Mutating a nanobody against UPF0102 protein HUU47_08950

The target is UPF0102 protein HUU47_08950, from Bacteroidota: MTEKSITGKKGEEAAVEYLIKKGYQIISTNKRFGKAEIDIIAKKDTEIVFVEVKTRTSDFFGFPEEFVTDKKIEMMSKAAEQFIEQNSSFTEIRFDIISVIFKNDKYQITHIEDAFTP

The starting binder is a nanobody, numbered sequentially along its chain: QVQLQESGGGLVQPGGSLRLSCAASGFTVSDWAMGWFRQAPGKEREFVAASIQTVGITNYADSVKGRFTISTDNAKNTVYLQMNSLNSGDTAVYYCAADEYQVSSVSRASSYDYWGQGTQVTVSS

Every structure and every change in binding described here is a computer prediction, not an experimental observation.

1. Problem: In the binder's CDR3, S104 pairs its backbone with target H111, rests against I112 and hydrogen-bonds to the backbone of E113. Binder D113 forms a salt bridge with target K22. Are S104->D and D113->L together expected to increase affinity? Solution: No, a decrease is expected, and the variant cannot be placed reliably on the target. Aspartate may be repelled by target E113, and leucine cannot form a salt bridge, so either mutation could be responsible.

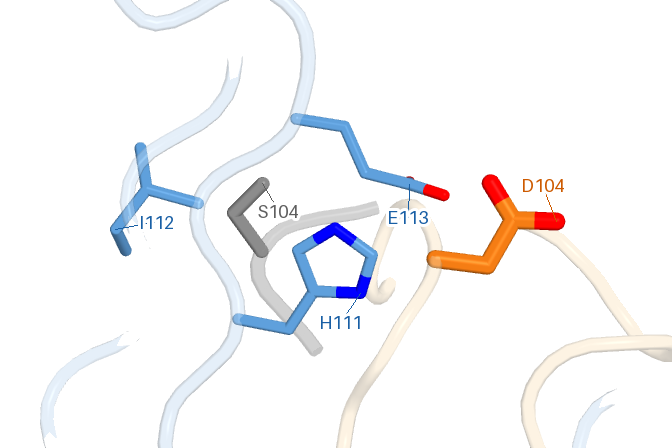
S104->D laid onto the earlier design's pose near target H111, I112 and E113, with the old side chain gray, the new one orange and target residues blue. Each close-up shows one of several predicted models, with close polar atoms joined by dashes; some don't hold up in repeat predictions, and the text doesn't count them.

2. Problem: Binder Y101, in CDR3, nestles against the target's helical Y18, K21 and K22 and strand residue I109, and hydrogen-bonds to K21. Is Y101->W bad news for binding? Solution: Yes, the prediction is bad news, with no dependable binding arrangement. Tryptophan is still aromatic, but its wider ring system and missing hydroxyl may suit this site poorly.

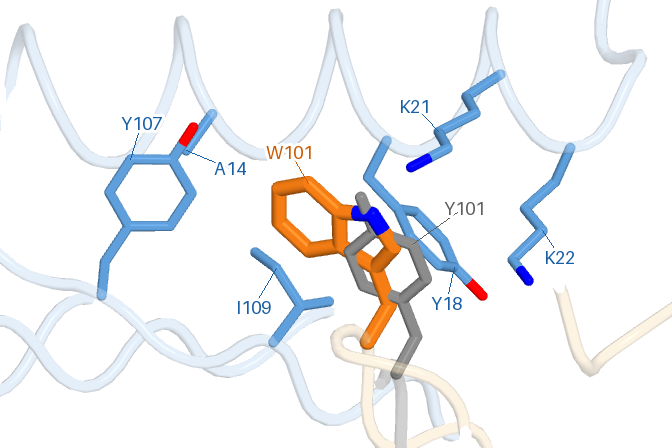
Y101->W beside target Y18, K21, K22 and I109.

3. Problem: Binder Y101 lies between that target helix and I109, while binder S105, also in CDR3, hydrogen-bonds to target E113. How do Y101->S and S105->H affect recognition of the target? Solution: Predicted recognition suffers, and the binder's position becomes uncertain. Serine is probably too short to cover the surface that tyrosine does, although the histidine's share of the loss is unknown.

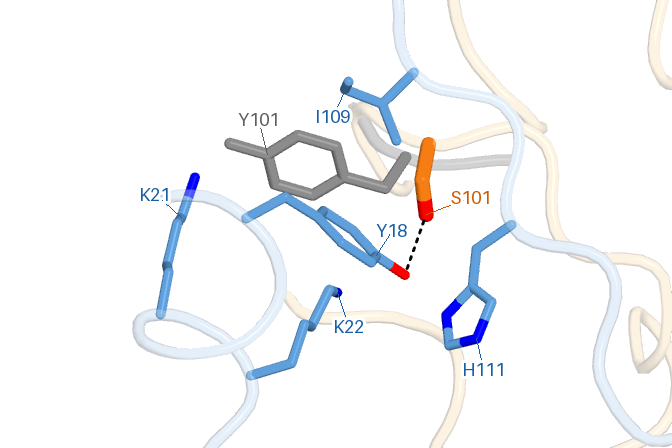
Y101->S beside target Y18, K21, K22, I109 and H111.

4. Problem: Binder I52, in CDR2, has no lasting contact with the target. Would the I52->W variant bind less well than the best design so far? Solution: Yes, it is predicted to bind less well, and no trustworthy complex emerges. No lost contact explains this. Perhaps the large ring disturbs the binder's own loops.

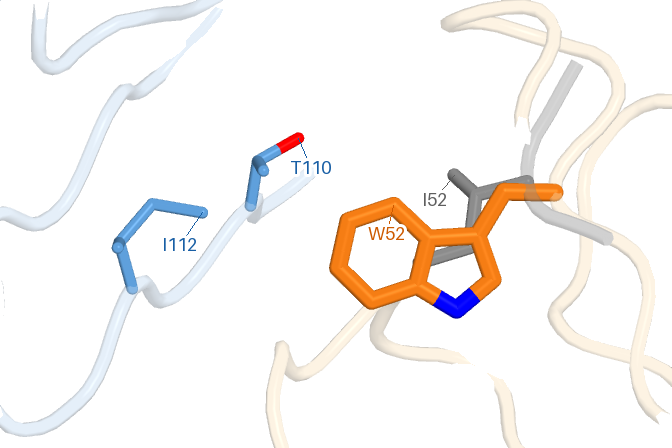
I52->W near target T110 and I112.

5. Problem: Binder Y101 offers its ring to target Y18, K22 and I109 and a hydrogen bond to K21. Is Y101->N expected to raise affinity? Solution: No, affinity is expected to fall, and the docking is unreliable. Asparagine can form hydrogen bonds, but it probably lacks the reach and broad nonpolar face needed here.

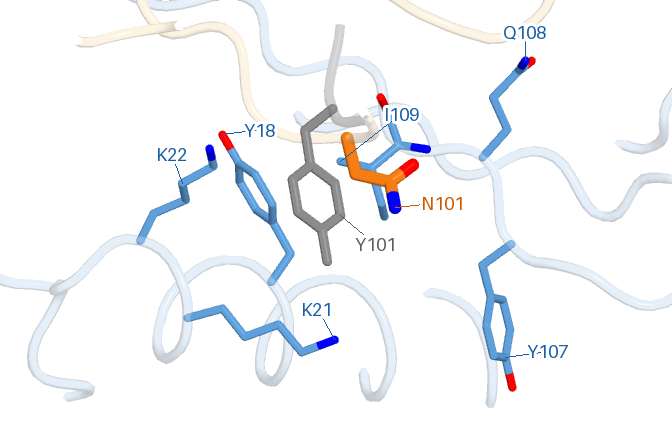
Y101->N laid onto the earlier design's pose, near target Y18, K21, K22 and I109.

6. Problem: Binder S105 hydrogen-bonds to E113, in an acidic loop of the target. Does S105->E spell trouble for binding? Solution: Yes, predicted binding weakens, and the model finds no convincing placement. A likely reason is repulsion between the new carboxylate and target E113 and D114.

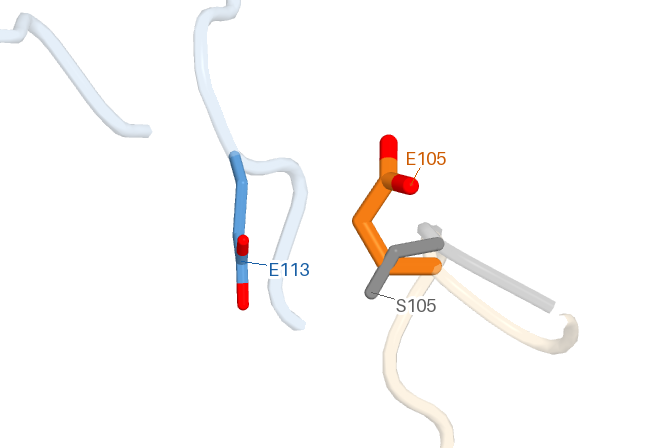
S105->E beside target E113.

7. Problem: Binder G56, in CDR2, only grazes F63 in a target loop. What does G56->L do to recognition? Solution: Predicted recognition improves greatly, and this variant becomes the best design so far. Leucine settles against target G62 and F63. Glycine has no side chain to offer, so the gain plausibly comes from burying nonpolar surface against the phenyl ring and the adjacent backbone.

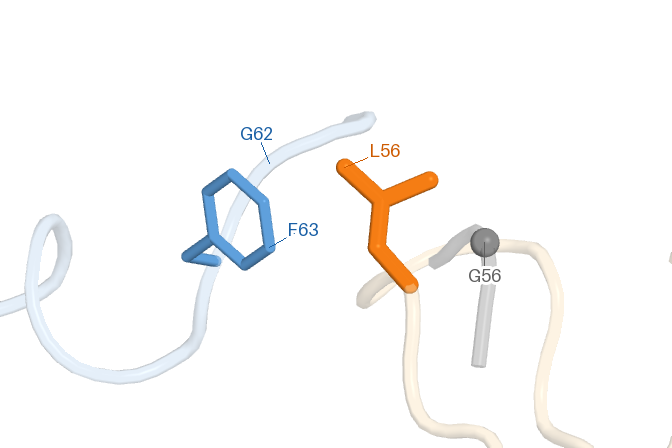
G56->L beside target G62 and F63.

8. Problem: In the design now carrying L56, binder Y101 still touches target Y18, K21, K22 and I109 and hydrogen-bonds to K21. Would Y101->F bind less well? Solution: Yes, weaker binding is predicted. Phenylalanine stays against Y18, K22 and I109 but loses K21 altogether, and binder V103 loses touch with target H111. Since only the hydroxyl is removed, its bond to K21 seems to matter as well as the ring.

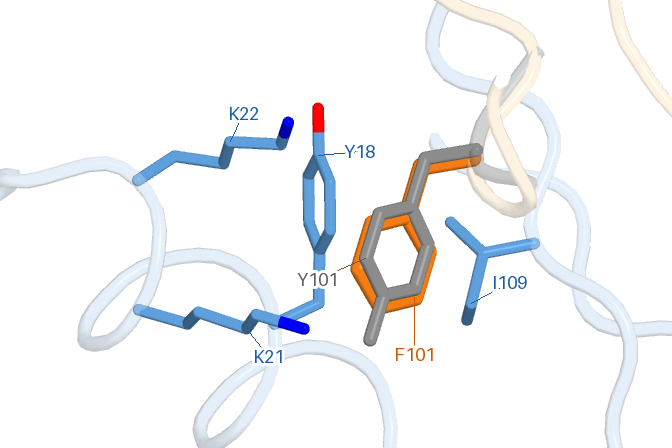
Y101->F among target Y18, K21, K22 and I109.

9. Problem: Binder I52 still makes no consistent target contact. With L56 in place, is I52->W expected to increase affinity? Solution: No, a large decrease is expected, again without a reliable placement. The contacts offer no explanation, but the same result in both backgrounds suggests that this position has little room for tryptophan.

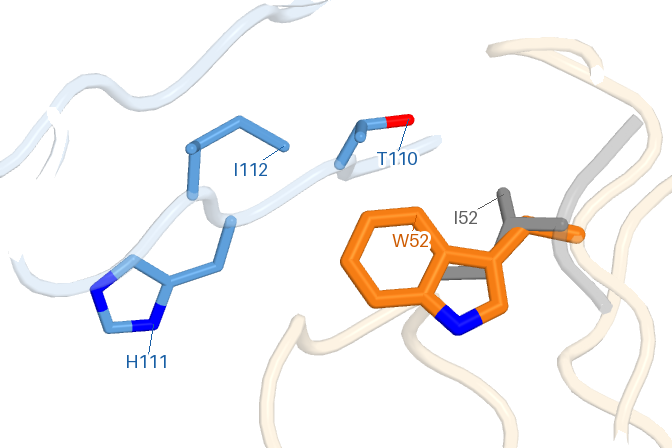
I52->W near target T110, H111 and I112.

10. Problem: Binder Q53, in CDR2, just brushes target F61. Is Q53->E bad news for binding? Solution: No, the prediction is neither good nor bad, and Q53 is retained. Glutamate brushes F61 just as lightly, while binder D31, in CDR1, gains a hydrogen bond to target Q108. Position 53 is probably too peripheral for the added charge to matter.

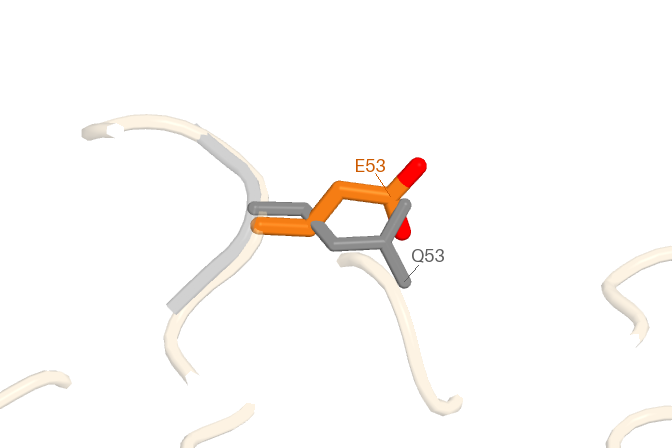
Q53->E, with no target residue close enough to be drawn.

11. Problem: Binder I52 has no stable target partner, whereas binder Y101 engages target Y18, K21, K22 and I109. How do I52->W and Y101->W together affect recognition? Solution: Predicted recognition suffers badly, and the complex is poorly defined. Each mutation is unfavorable alone, and nothing suggests that one bulky ring compensates for the other.

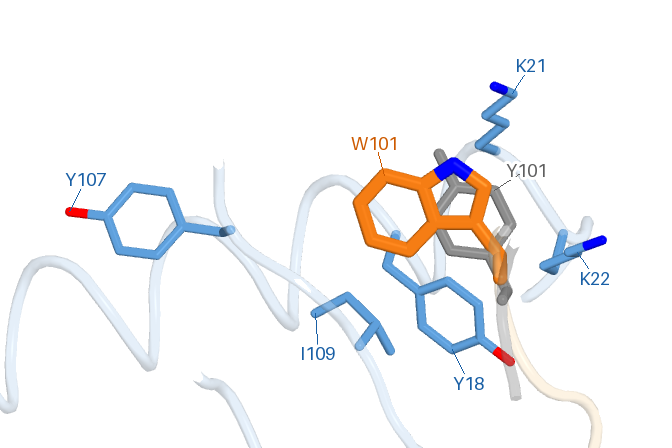
Y101->W laid onto the earlier design's pose, near target Y18, K21, K22 and I109.

12. Problem: Binder Y101 sits against the target helix and I109, and binder S105 hydrogen-bonds to target E113. Would a variant with Y101->W and S105->K bind less well than the best design so far? Solution: Yes, far less well in the prediction, with no credible docking. The tryptophan is the natural suspect, given its result alone, so this variant says little about the lysine.

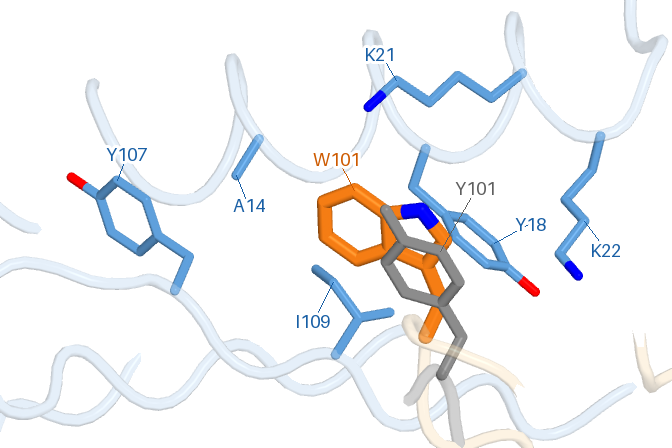
Y101->W beside target A14, Y18, K21, K22 and I109.

13. Problem: In CDR3, binder V103 leans on target H111 and E113, and binder S105 hydrogen-bonds to E113. Are V103->N and S105->K expected to increase affinity? Solution: Yes, an increase is expected, and both join L56 in the new best design so far. N103 hydrogen-bonds to H111 and E113, while K105 lies along E113 and forms a salt bridge with target D114. Binder Y101 gains a backbone hydrogen bond with H111 but fits less closely against target K21. Binder D99 loses its salt bridge to target K22, and binder Q102 its backbone bond to target I109. Hydrogen-bond donors and positive charge plausibly suit this acidic patch, though neither mutation can be credited separately.

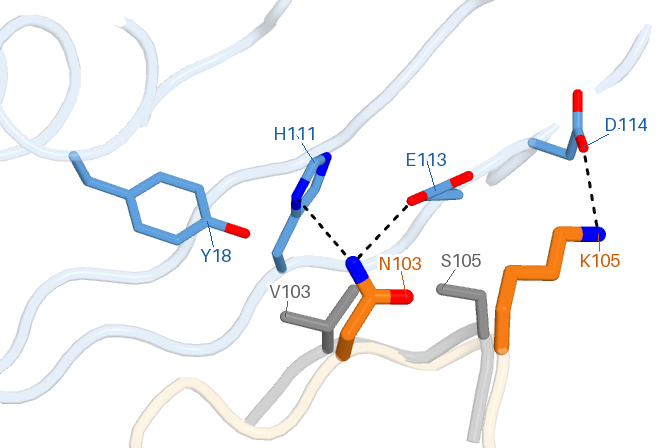
V103->N and S105->K near target Y18, H111, E113 and D114.

14. Problem: Binder S104 touches target I112, pairs backbones with H111 and hydrogen-bonds to the backbone of E113. Is S104->F bad news for binding? Solution: Yes, very bad news in the prediction. Phenylalanine keeps the H111 bond and touches target P64, T110 and I112, but the bond to E113 disappears. Binder V55 loses target P64, and binder L56 gives up target G62 while picking up F60. The ring seems to cost a polar anchor and crowd CDR2, so added nonpolar contact need not help.

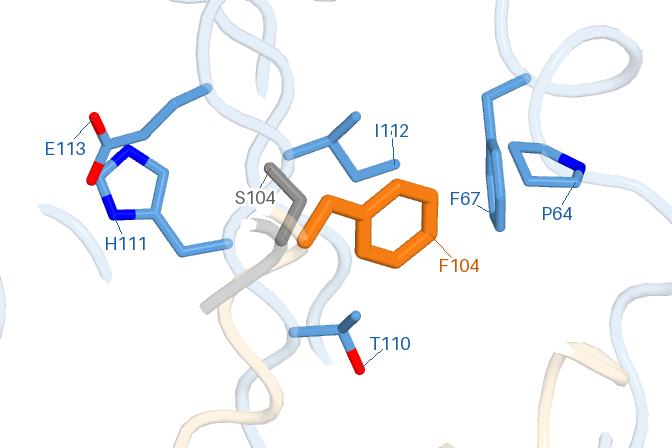
S104->F among target P64, F67, T110, H111, I112 and E113.

15. Problem: Binder Y101 now touches target Y18, K22 and I109, hydrogen-bonds to K21 and pairs its backbone with H111. What is the effect of Y101->P on recognition? Solution: Predicted recognition suffers severely, and the binder has no well-defined position. Proline removes the aromatic ring and hydroxyl, lacks a backbone NH and restricts the loop's shape, any of which could upset this site.

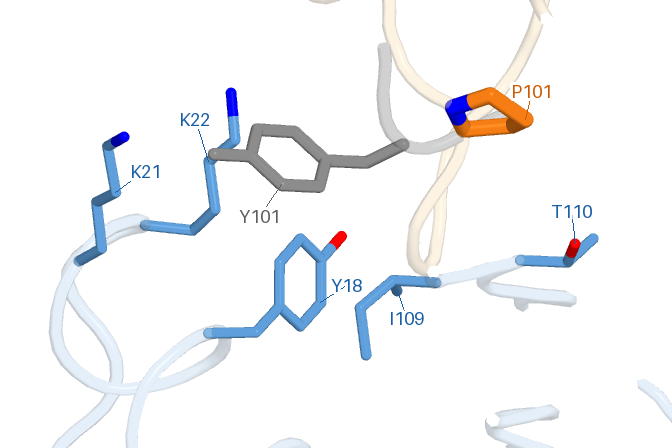
Y101->P laid onto the earlier design's pose, near target Y18, K21, K22, I109 and T110.

16. Problem: Binder L56 covers target G62 and F63, and binder R108, in CDR3, forms a salt bridge with target E113. Would a variant with L56->G and R108->S bind less well? Solution: Yes, it is predicted to bind much less well. Neither new residue holds a target contact, and binder V55 leaves target P64 and F67. CDR3 regains the contacts lost in variant 13 but gives up Y101's backbone bond to target H111. Variant 7 suggests that losing leucine is costly, while the arginine's contribution cannot be separated out.

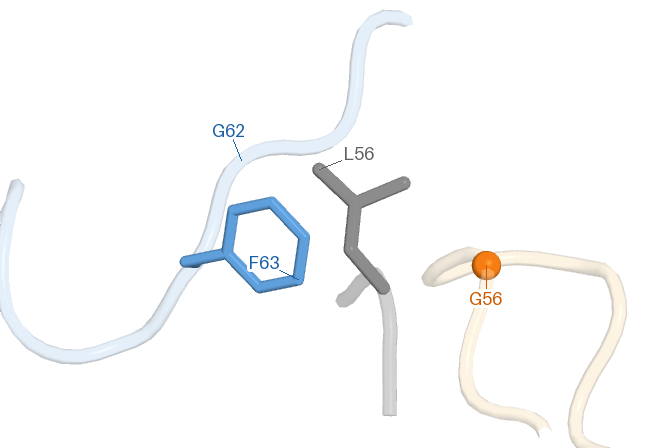
L56->G beside target G62 and F63.

17. Problem: Binder T54, in CDR2, rests against target F61. Is T54->N expected to strengthen binding? Solution: No, weaker binding is expected. Asparagine still touches F61, but neighboring binder V55 loses target P64 and picks up T110. The contacts explain this only partly. Threonine may hold the loop in a shape that seats V55 better.

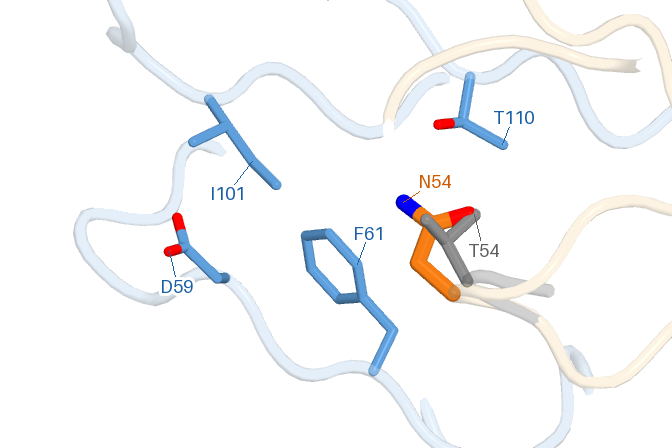
T54->N near target D59, F61, I101 and T110.

18. Problem: Binder T54 touches target F61, and binder Q102, in CDR3, lies against target T110 and hydrogen-bonds to it. Are T54->I and Q102->Y bad news for binding? Solution: Yes, predicted binding declines, and the binder shifts on the target. I54 meets target Q108 instead of F61. Y102 touches target F63, T110 and I112 and pairs its backbone with I109 and H111, but has no hydrogen bond to T110. Binder D99 and E100 gain salt bridges to target K22 and K21, respectively. However, binder V55 loses target P64 and F67, and binder L56 loses G62. The loosened CDR2 grip may outweigh the gains, though either mutation could cause it.

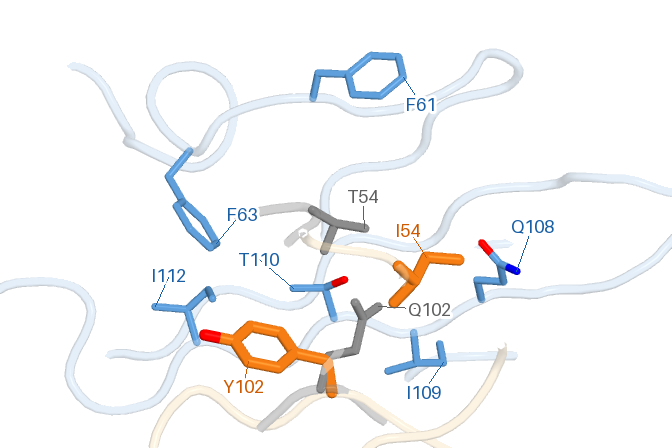
Q102->Y and T54->I near target F61, F63, Q108, I109, T110 and I112.

The best design overall is variant 13, carrying G56->L, V103->N and S105->K. It is predicted to bind far better than the starting nanobody, with moderate confidence in the modelled interface.

Its sequence is: QVQLQESGGGLVQPGGSLRLSCAASGFTVSDWAMGWFRQAPGKEREFVAASIQTVLITNYADSVKGRFTISTDNAKNTVYLQMNSLNSGDTAVYYCAADEYQNSKVSRASSYDYWGQGTQVTVSS

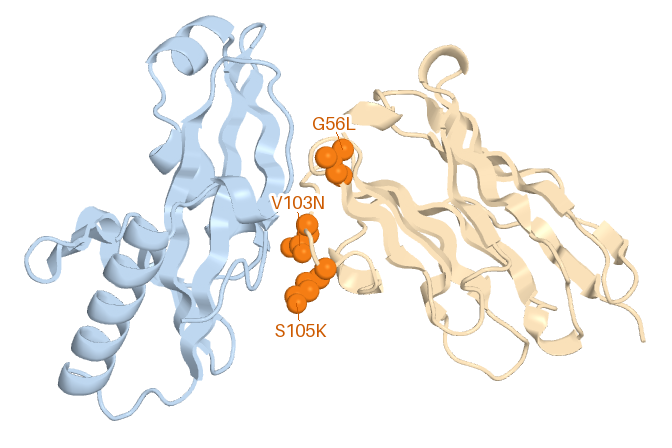
The whole final complex, with the target pale blue, the binder pale orange and the side chains that differ from the start as orange spheres.

What does this target want from a binder? Over its nonpolar patch from F61 to F67, the predictions favor a snug CDR2: leucine at binder position 56 against target G62 and F63, valine at 55 against P64, F67 and I112, and threonine at 54 against F61. Between the target's helix and I109, they favor tyrosine at binder position 101, with both its ring and its hydroxyl, while binder D113 pairs with target K22.

Along the target strand, the favored design has binder D31 at Q108, binder Q102 at T110, and a small serine at 104 that bonds to the backbone of H111 and E113. At the acidic target E113 and D114, it offers hydrogen-bond donors and positive charge through binder N103, K105 and R108, although their individual contributions are not isolated. The predictions argue against replacing binder Y101, putting bulky aromatics at 52 or 104, placing negative charge at 105, and gaining contacts elsewhere at the cost of pulling V55 and L56 off their patch.